# Designing a nanobody against RimM

The site on the bacterial ribosome maturation factor RimM poses a problem of mixed chemistry. Leucine, proline and aromatic side chains lie among glutamates and lysines, so a binder must cover greasy surface without stranding a charge or an unpaired polar group.

The target sequence is: MAKKQIGKIVNFFGLKGQLKVSVTSSSASERFKPGKTILIADATGQEKEYKITSLMIKNDRILAIGIEGYDDINQIQSFIGKEIYQNVRAPKGAYFYDDLIGMNVIDATGKDLGVVDHIEKMPACEYLVIGKTLYIPFLQEKFIASVDKKTKKITLTQLGTEATK

The starting nanobody is: EVQLVESGGGTVQPGGSLRLSCEVSGTIFRINSMGWDRQAPGKQRELVATILSDGSTIYADSVKGRFAISRDKDKNTVYLEMNNLKPEDTAVYYCDVLAINRGTGKDVFSWGQGTQVTVSS

Here is the predicted structure of the unmutated complex.
């Protein structure tokens, strides 16, 4: 399982135990949907699971959530400042597509093609979209040689570079 | 829309040979690559062989020297000659294509429906 940060608790929201969250994920409405499970670390760094019971979207960066069993402001004071994570099962070699946005794409010759603008879903696979017109199928080993999150680089295979021509 | 039709699969004994073919049709402006992937039971789909737009070829290490890919330049047809077949070559073989869609200019990657190759001892 892969753990992903999806937000940060920045304050209370209201008096009934809702948490004001600063979003760090582009899929916030799906990740924070009522019924979803999130992880919040306690003071020792041990992560606990919590179930979302309510969601109110304030804007594209701020939302409010309720957590099952926590409906009083006094119960949630220790949550302020905590980061929110989700466990996601990924196939071997898979990546969370939101993490790819903003990464540089380098073809097999070393040419910088620009940064990933968004991911487009198509019948055979997802595609990296660079700028307005460059579409690269995101299939590891076949079209993608490597993804390096530390350097924020995606390197294409020789076959993947065919998609640029 | 792109249509891929594979043929030539079947059952052979170890050491045997098969020739796969795949015809690609539909509204395609240009084909950038054609090739073959395979998927054995319980395994991930893997590249077997691909021929690129400049005629260069890519082979999986496990098939080098035994398999040969070729393309009919006048047709959108790709072939895979499979020689000295081994039980570990047993899989569904999928034709694949990377092409440019005429109307959108977007790359289109597609797999065919697959053809079964079985090498049994």
């Amino acid at each position: 399982m892969a753990k992903k940060q999806i937000g940060k608790i920045v304050n209370f929201f209201g008096l009934k135990g809702q948490l004001k969250v600063s979003v760090t994920s582009s899929s916030a409405s799906e990740r924070f949907k009522p019924g979803k499970t999130i992880l919040i670390a306690d003071a020792t760094g041990q992560e606990k699971e919590y179930k979302i019971t309510s969601l109110m979207i304030k804007n594209d960066r701020i939302l409010a959530i309720g957590i099952e069993g926590y409906d009083d402001i006094n119960q949630i004071q220790s949550f302020i400042g905590k980061e929110i994570y989700q466990n996601v099962r990924a196939p071997k070699g898979a990546y969370f597509y939101d993490d790819l946005i903003g990464m540089n794409v380098i073809d097999a010759t070393g040419k910088d093609l620009g940064v990933v603008d968004h991911i487009e879903k198509m019948p055979a696979c997802e595609y990296l979209v660079i700028g307005k017109t460059l579409y690269i199928p995101f299939l590891q080993e076949k079209f993608i040689a490597s993804v390096d999150k530390k350097t924020k680089k995606i390197t294409l295979t020789q076959l993947g570079t065919e998609a640029t021509k | 829309e792109v249509q891929l039709v594979e043929s030539g699969g079947g059952t052979v004994q170890p050491g045997g040979s098969l020739r796969l073919s795949c015809e690609v049709s539909g509204t395609i402006f240009r084909i950038n690559s054609m090739g073959w992937d395979r998927q054995a039971p319980g395994k991930q789909r893997e590249l077997v062989a691909t021929i690129l737009s400049d005629g260069s070829t890519i082979y999986a290490d496990s098939v080098k020297g035994r398999f040969a890919i070729s393309r009919d330049k006048d047709k959108n047809t790709v072939y895979l000659e499979m020689n000295n077949l081994k039980p570990e070559d047993t899989a569904v073989y999928y034709c694949d294509v990377l092409a440019i869609n005429r109307g959108t200019g977007k790359d289109v990657f597609s797999w065919g429906q697959g053809t079964q190759v079985t090498v049994s001892s």

All structures and outcomes here are computational, predicted by scoring modelled interfaces rather than measured. Numbering runs sequentially along each chain, with no antibody scheme. Each variant modifies the incumbent, the best design so far. Substitutions are always in the nanobody, and residues numbered 120 or higher here are RimM's.

1. N32L/L52F/F109D alters all three CDR loops. N32 hydrogen-bonds to the backbone of RimM's E162, and L52 rests on Q158, L159 and E162. F109 lies against P137, L139, K142 and F143, its backbone bonded to Y127. The variant scores far below the incumbent and has no reliable pose. Putting a carboxylate into a largely hydrophobic patch is a plausible cause, though the other substitutions may contribute.

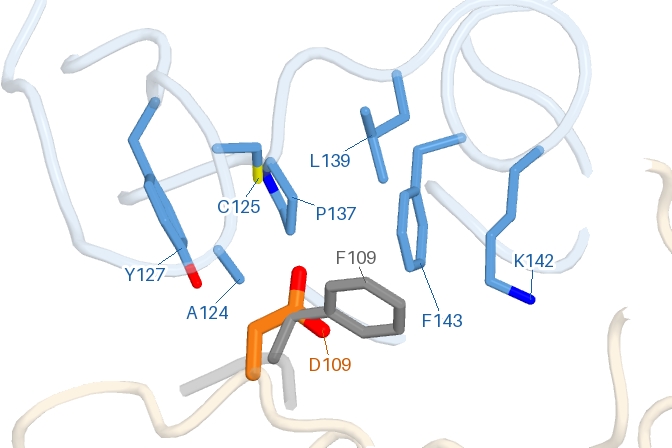
F109D, overlaid on the earlier pose near RimM's P137, L139 and F143, with the old side chain gray, the new one orange and target residues blue. Only one of the repeated predictions is pictured each time, with dashes for its possible hydrogen bonds; only those that persist from model to model count as bonds in the text.

2. N32E/S53Y replaces residues that both hydrogen-bond to RimM's E162. It is predicted to weaken binding greatly, and the model cannot place it with confidence. Glutamate may repel E162, while tyrosine may be too long to reproduce serine's close bonding.

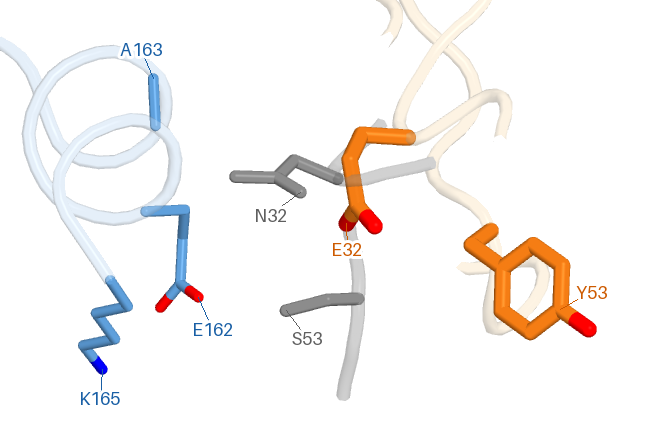
N32E/S53Y beside RimM's E162, A163 and K165.

3. In S33R/L52F/V108I, S33 only grazes RimM's L159, V108 only grazes Y127, and L52 sits on the helix carrying Q158 and E162. The result is far inferior by the score, with an uncertain pose. Every replacement adds bulk, so crowding is a reasonable guess.

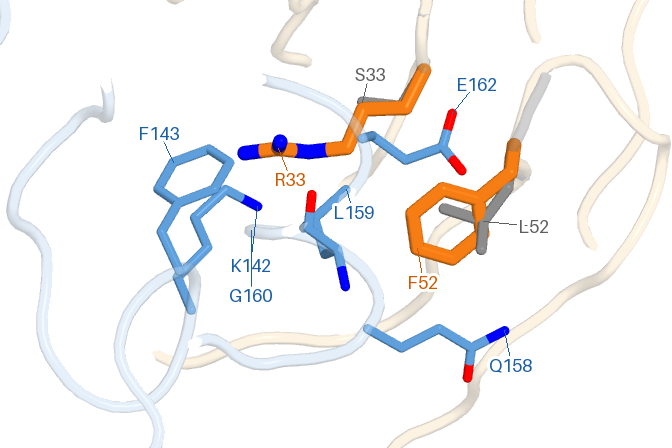
L52F and S33R, overlaid on the earlier pose near RimM's Q158, L159 and E162.

4. L52P/I58V changes CDR2 side chains that both touch RimM's Q158. The score falls far below the incumbent's, and no dependable complex emerges. Both replacements offer less surface to the helix, and proline may also distort the loop beside S53.

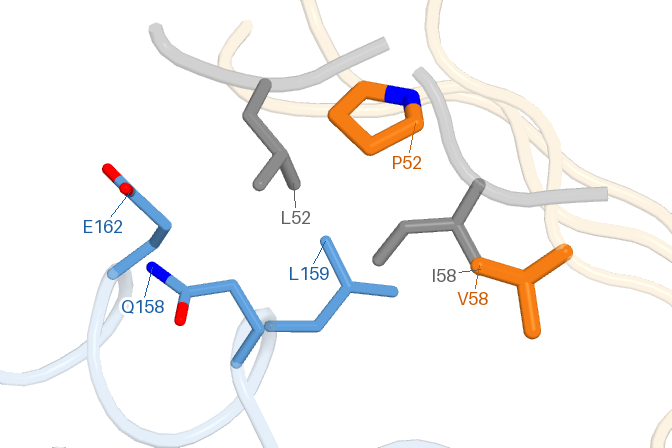
L52P/I58V with RimM's Q158, L159 and E162.

5. T50V/F109L swaps the threonine against RimM's L159 and the phenylalanine against P137, L139 and F143. This variant is inferior by the score, and its placement is unclear. Both replacements are hydrophobic, so greasiness alone seems insufficient: the flat ring or the threonine hydroxyl may matter.

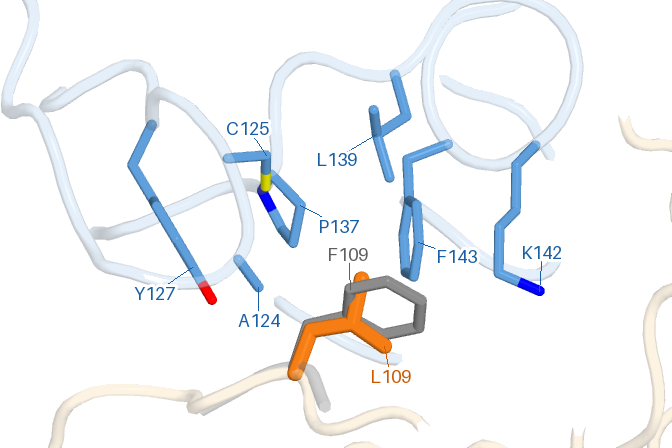
F109L among RimM's P137, L139, K142 and F143.

6. R30E/S53H involves R30, which hydrogen-bonds to the backbone of RimM's K165, and S53, a partner of E162. Predicted binding weakens sharply, leaving no trustworthy pose. Histidine may be too bulky for serine's place, and the added negative charge may be unwelcome near E162.

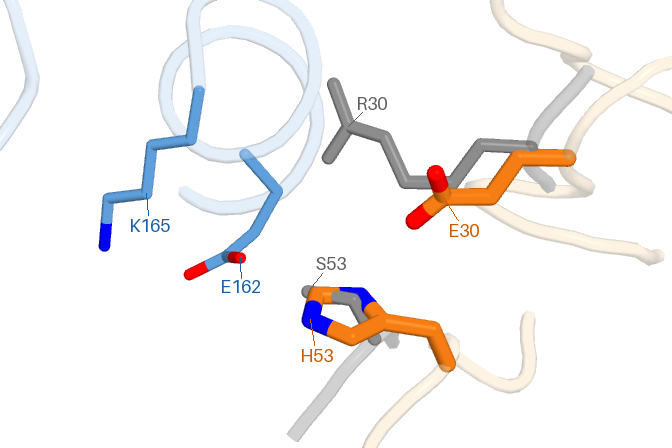
S53H and R30E near RimM's E162 and K165.

7. N32L/I58S/L98W touches several points along the target helix: N32 bonds to E162, I58 meets Q158, and CDR3's L98 covers E162 and A163. It scores far below the incumbent, without a settled pose. Leucine has no side-chain hydrogen bond to offer, serine has little reach, and tryptophan may not fit; any of these could be responsible.

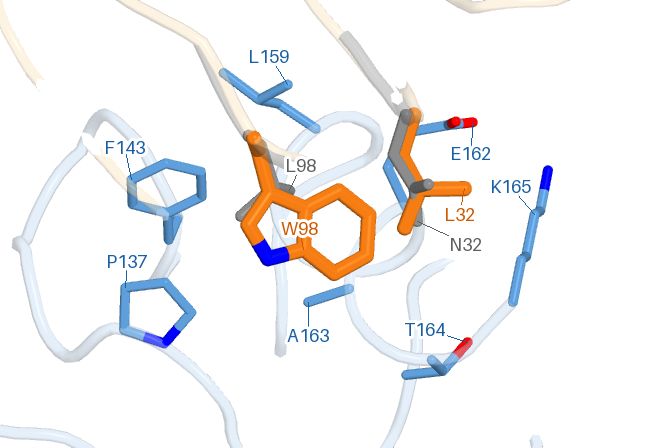
L98W and N32L, overlaid on the earlier pose near RimM's F143, E162 and A163.

8. N32S/L52I shortens the residue bonded to RimM's E162 backbone and reshapes the leucine lying across Q158, L159 and E162. The pair is predicted to weaken binding, and the docking is uncertain. Even such conservative swaps change reach and branching, which suggests that this helix needs a close geometric match.

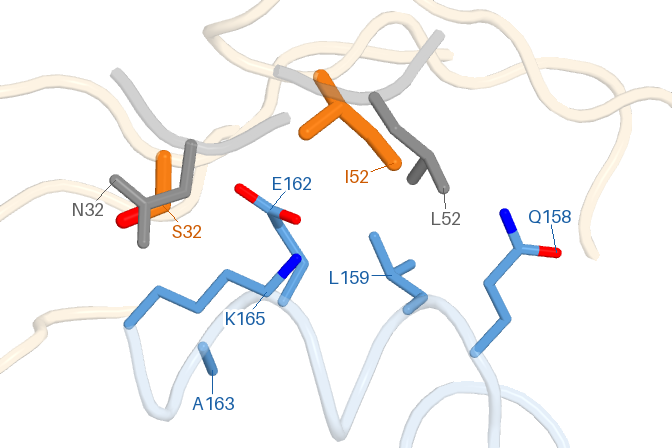
L52I and N32S near RimM's Q158, L159 and E162.

9. R30G/N32D/L98P replaces the CDR1 residues bonded to the backbones of RimM's K165 and E162, plus the leucine over E162 and A163. By the score it is far inferior, and the model finds no convincing pose. Aspartate lacks asparagine's amide donor, while glycine and proline could alter the loops' shapes.

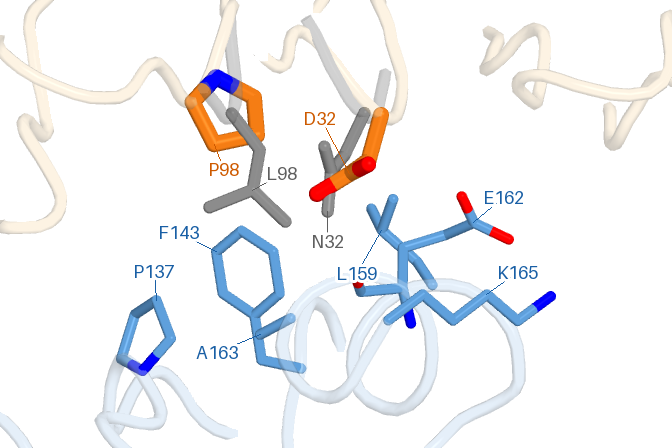
L98P and N32D, overlaid on the earlier pose near RimM's E162, A163 and K165.

10. In S33A/N101G/D107L, S33 brushes RimM's L159, N101 has no consistent target contact, and D107 rests on A163. The variant scores far above the incumbent and replaces it, carrying all three substitutions forward. L107 keeps A163 and reaches Y135 and P137, while L98 now meets F143. A33 only skims L159 and E162, and G101 still has no steady partner. Trading a charge for a hydrocarbon on nonpolar surface is the likeliest explanation, although D107L is not tested alone.

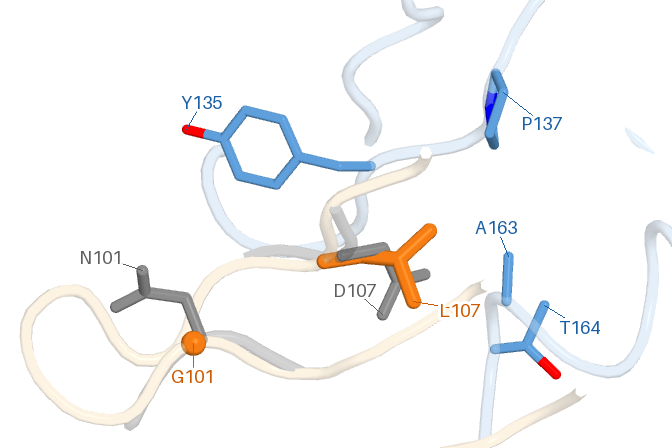
D107L and N101G, with RimM's Y135, P137 and A163.

11. S53N/D96R/L107I changes the serine bonded to RimM's E162, the aspartate salt-bridged to K142, and the leucine on Y135, P137 and A163. It is predicted to weaken binding substantially, and its pose is unresolved. Arginine could repel K142, though the other replacements may also fit poorly.

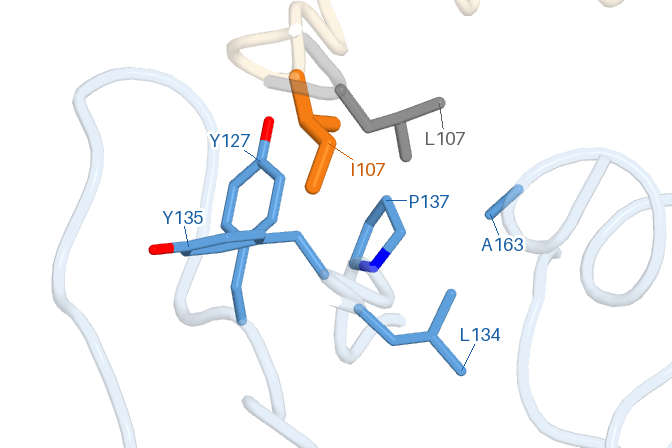
L107I, overlaid on the earlier pose near RimM's Y135, P137 and A163.

12. S56A/L107Y pairs a serine at the fringe of RimM's Q158 with the leucine covering Y135, P137 and A163. It scores far below the incumbent. A56 remains marginal. Y107 keeps A163 but leaves Y135 and P137 for K165, packing against it and bonding to its backbone. Elsewhere, N32 loses its packing on E162, S53 its backbone bond to E162, and I58 its contact with Q158. The larger ring may shift the nanobody, costing more than the new bond returns.

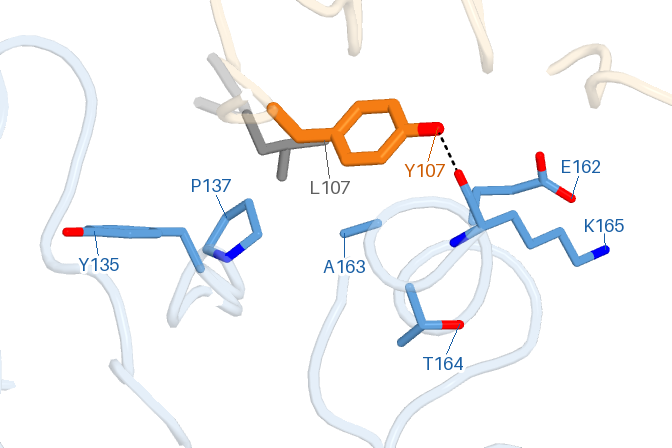
L107Y with RimM's Y135, P137, A163 and K165.

13. R30D/L52Y alters the arginine bonded to RimM's K165 backbone and the leucine against the Q158 helix. The variant is far inferior by the score and cannot be placed reliably. Aspartate's charge and short reach are suspects, as is tyrosine's bulk.

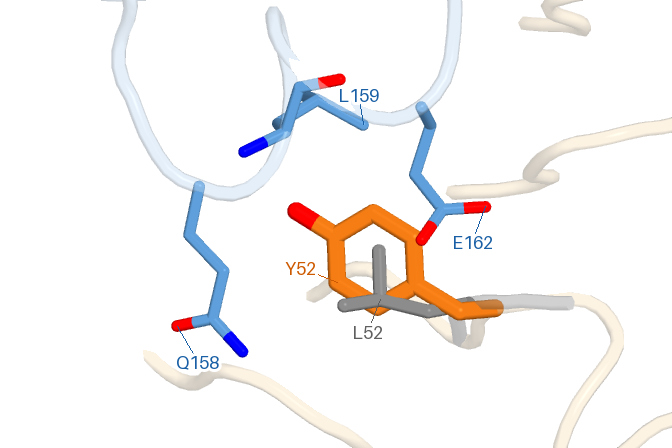
L52Y, overlaid on the earlier pose near RimM's Q158, L159 and E162.

14. R30Q/L52Y revisits those contacts with a neutral amide facing RimM's K165. Predicted binding is again much weaker, with no firm pose. Negative charge at position 30 cannot explain this result, so suspicion moves to the shared tyrosine.

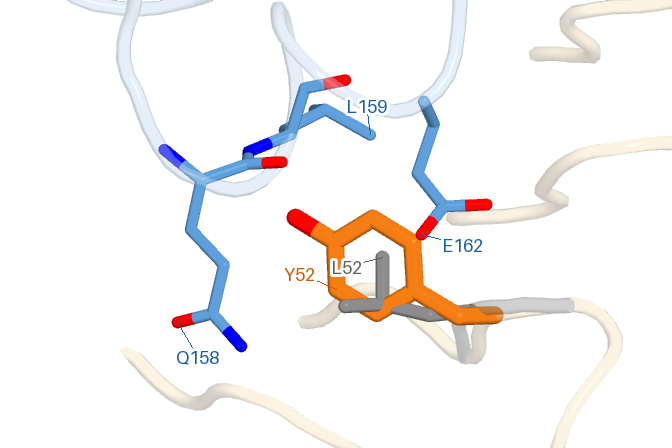
L52Y in this variant, overlaid on the earlier pose beside RimM's Q158, L159 and E162.

15. R30Q/D96M changes the partner of RimM's K165 backbone and the aspartate paired with K142. It is superior by the score and becomes the incumbent, keeping both substitutions. Q30 preserves the hydrogen bond, while M96 makes only glancing contact with K142, F143 and L159. The contacts do not explain the gain. Perhaps shedding a charge near hydrophobic residues helps, since the nanobody's D37 still pairs with K142. Glutamine's acceptance here further implicates L52Y in variant 14.

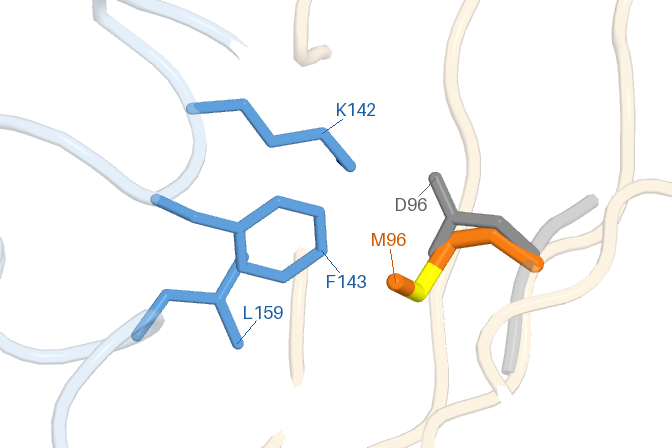
D96M near RimM's K142, F143 and L159.

16. A33G/F109R replaces an alanine at the edge of RimM's L159 and the ring now set against A124, P137, L139, K142 and F143. The variant scores far below the incumbent and lacks a credible pose. Arginine would bring positive charge into a greasy patch beside a lysine, and glycine may loosen CDR1.

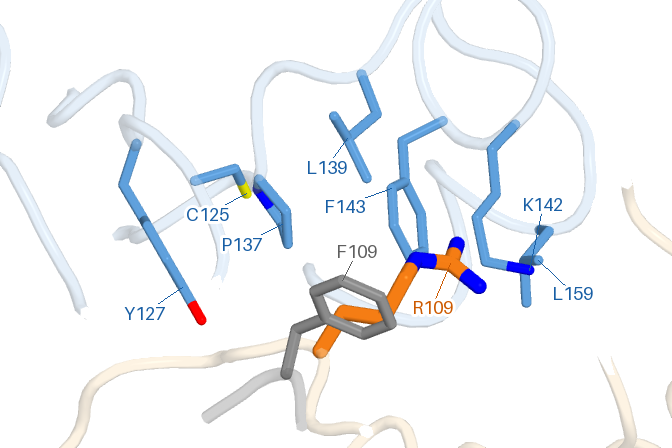
F109R, overlaid on the earlier pose near RimM's P137, L139, K142 and F143.

The best design is variant 15, which carries R30Q/S33A/D96M/N101G/D107L. It scores far above the start and has a confidently modelled interface.

Its sequence is: EVQLVESGGGTVQPGGSLRLSCEVSGTIFQINAMGWDRQAPGKQRELVATILSDGSTIYADSVKGRFAISRDKDKNTVYLEMNNLKPEDTAVYYCMVLAIGRGTGKLVFSWGQGTQVTVSS

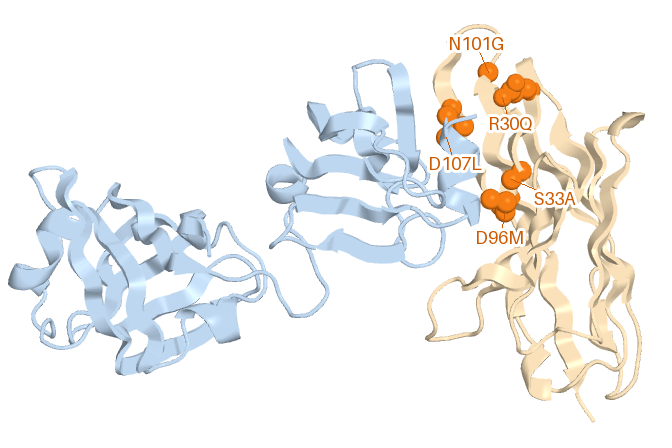
The final complex, with RimM pale blue, the nanobody pale orange and side chains that differ from the start as orange spheres.

The predictions favor hydrophobic side chains of the right shape over RimM's nonpolar surface: phenylalanine at 109 on P137, L139 and F143, leucine at 107 on Y135, P137 and A163, and leucine at 98 between F143 and the helix. Framework W111 covers A124 and L139.

Along the target helix, the favored design keeps T50, L52 and I58 for packing, with compact, neutral N32 and S53 hydrogen-bonding to E162. Glutamine suffices at 30 for the K165 backbone. D37 and K106 pair with RimM's K142 and E120, whereas position 96 can give up its salt bridge for methionine.

Because substitutions always come in groups, lessons about single positions remain inferences. With that caveat, the predictions argue against charge at 109, aromatic bulk at 52, 53 and 107, and disturbing the hydrogen bonds to E162.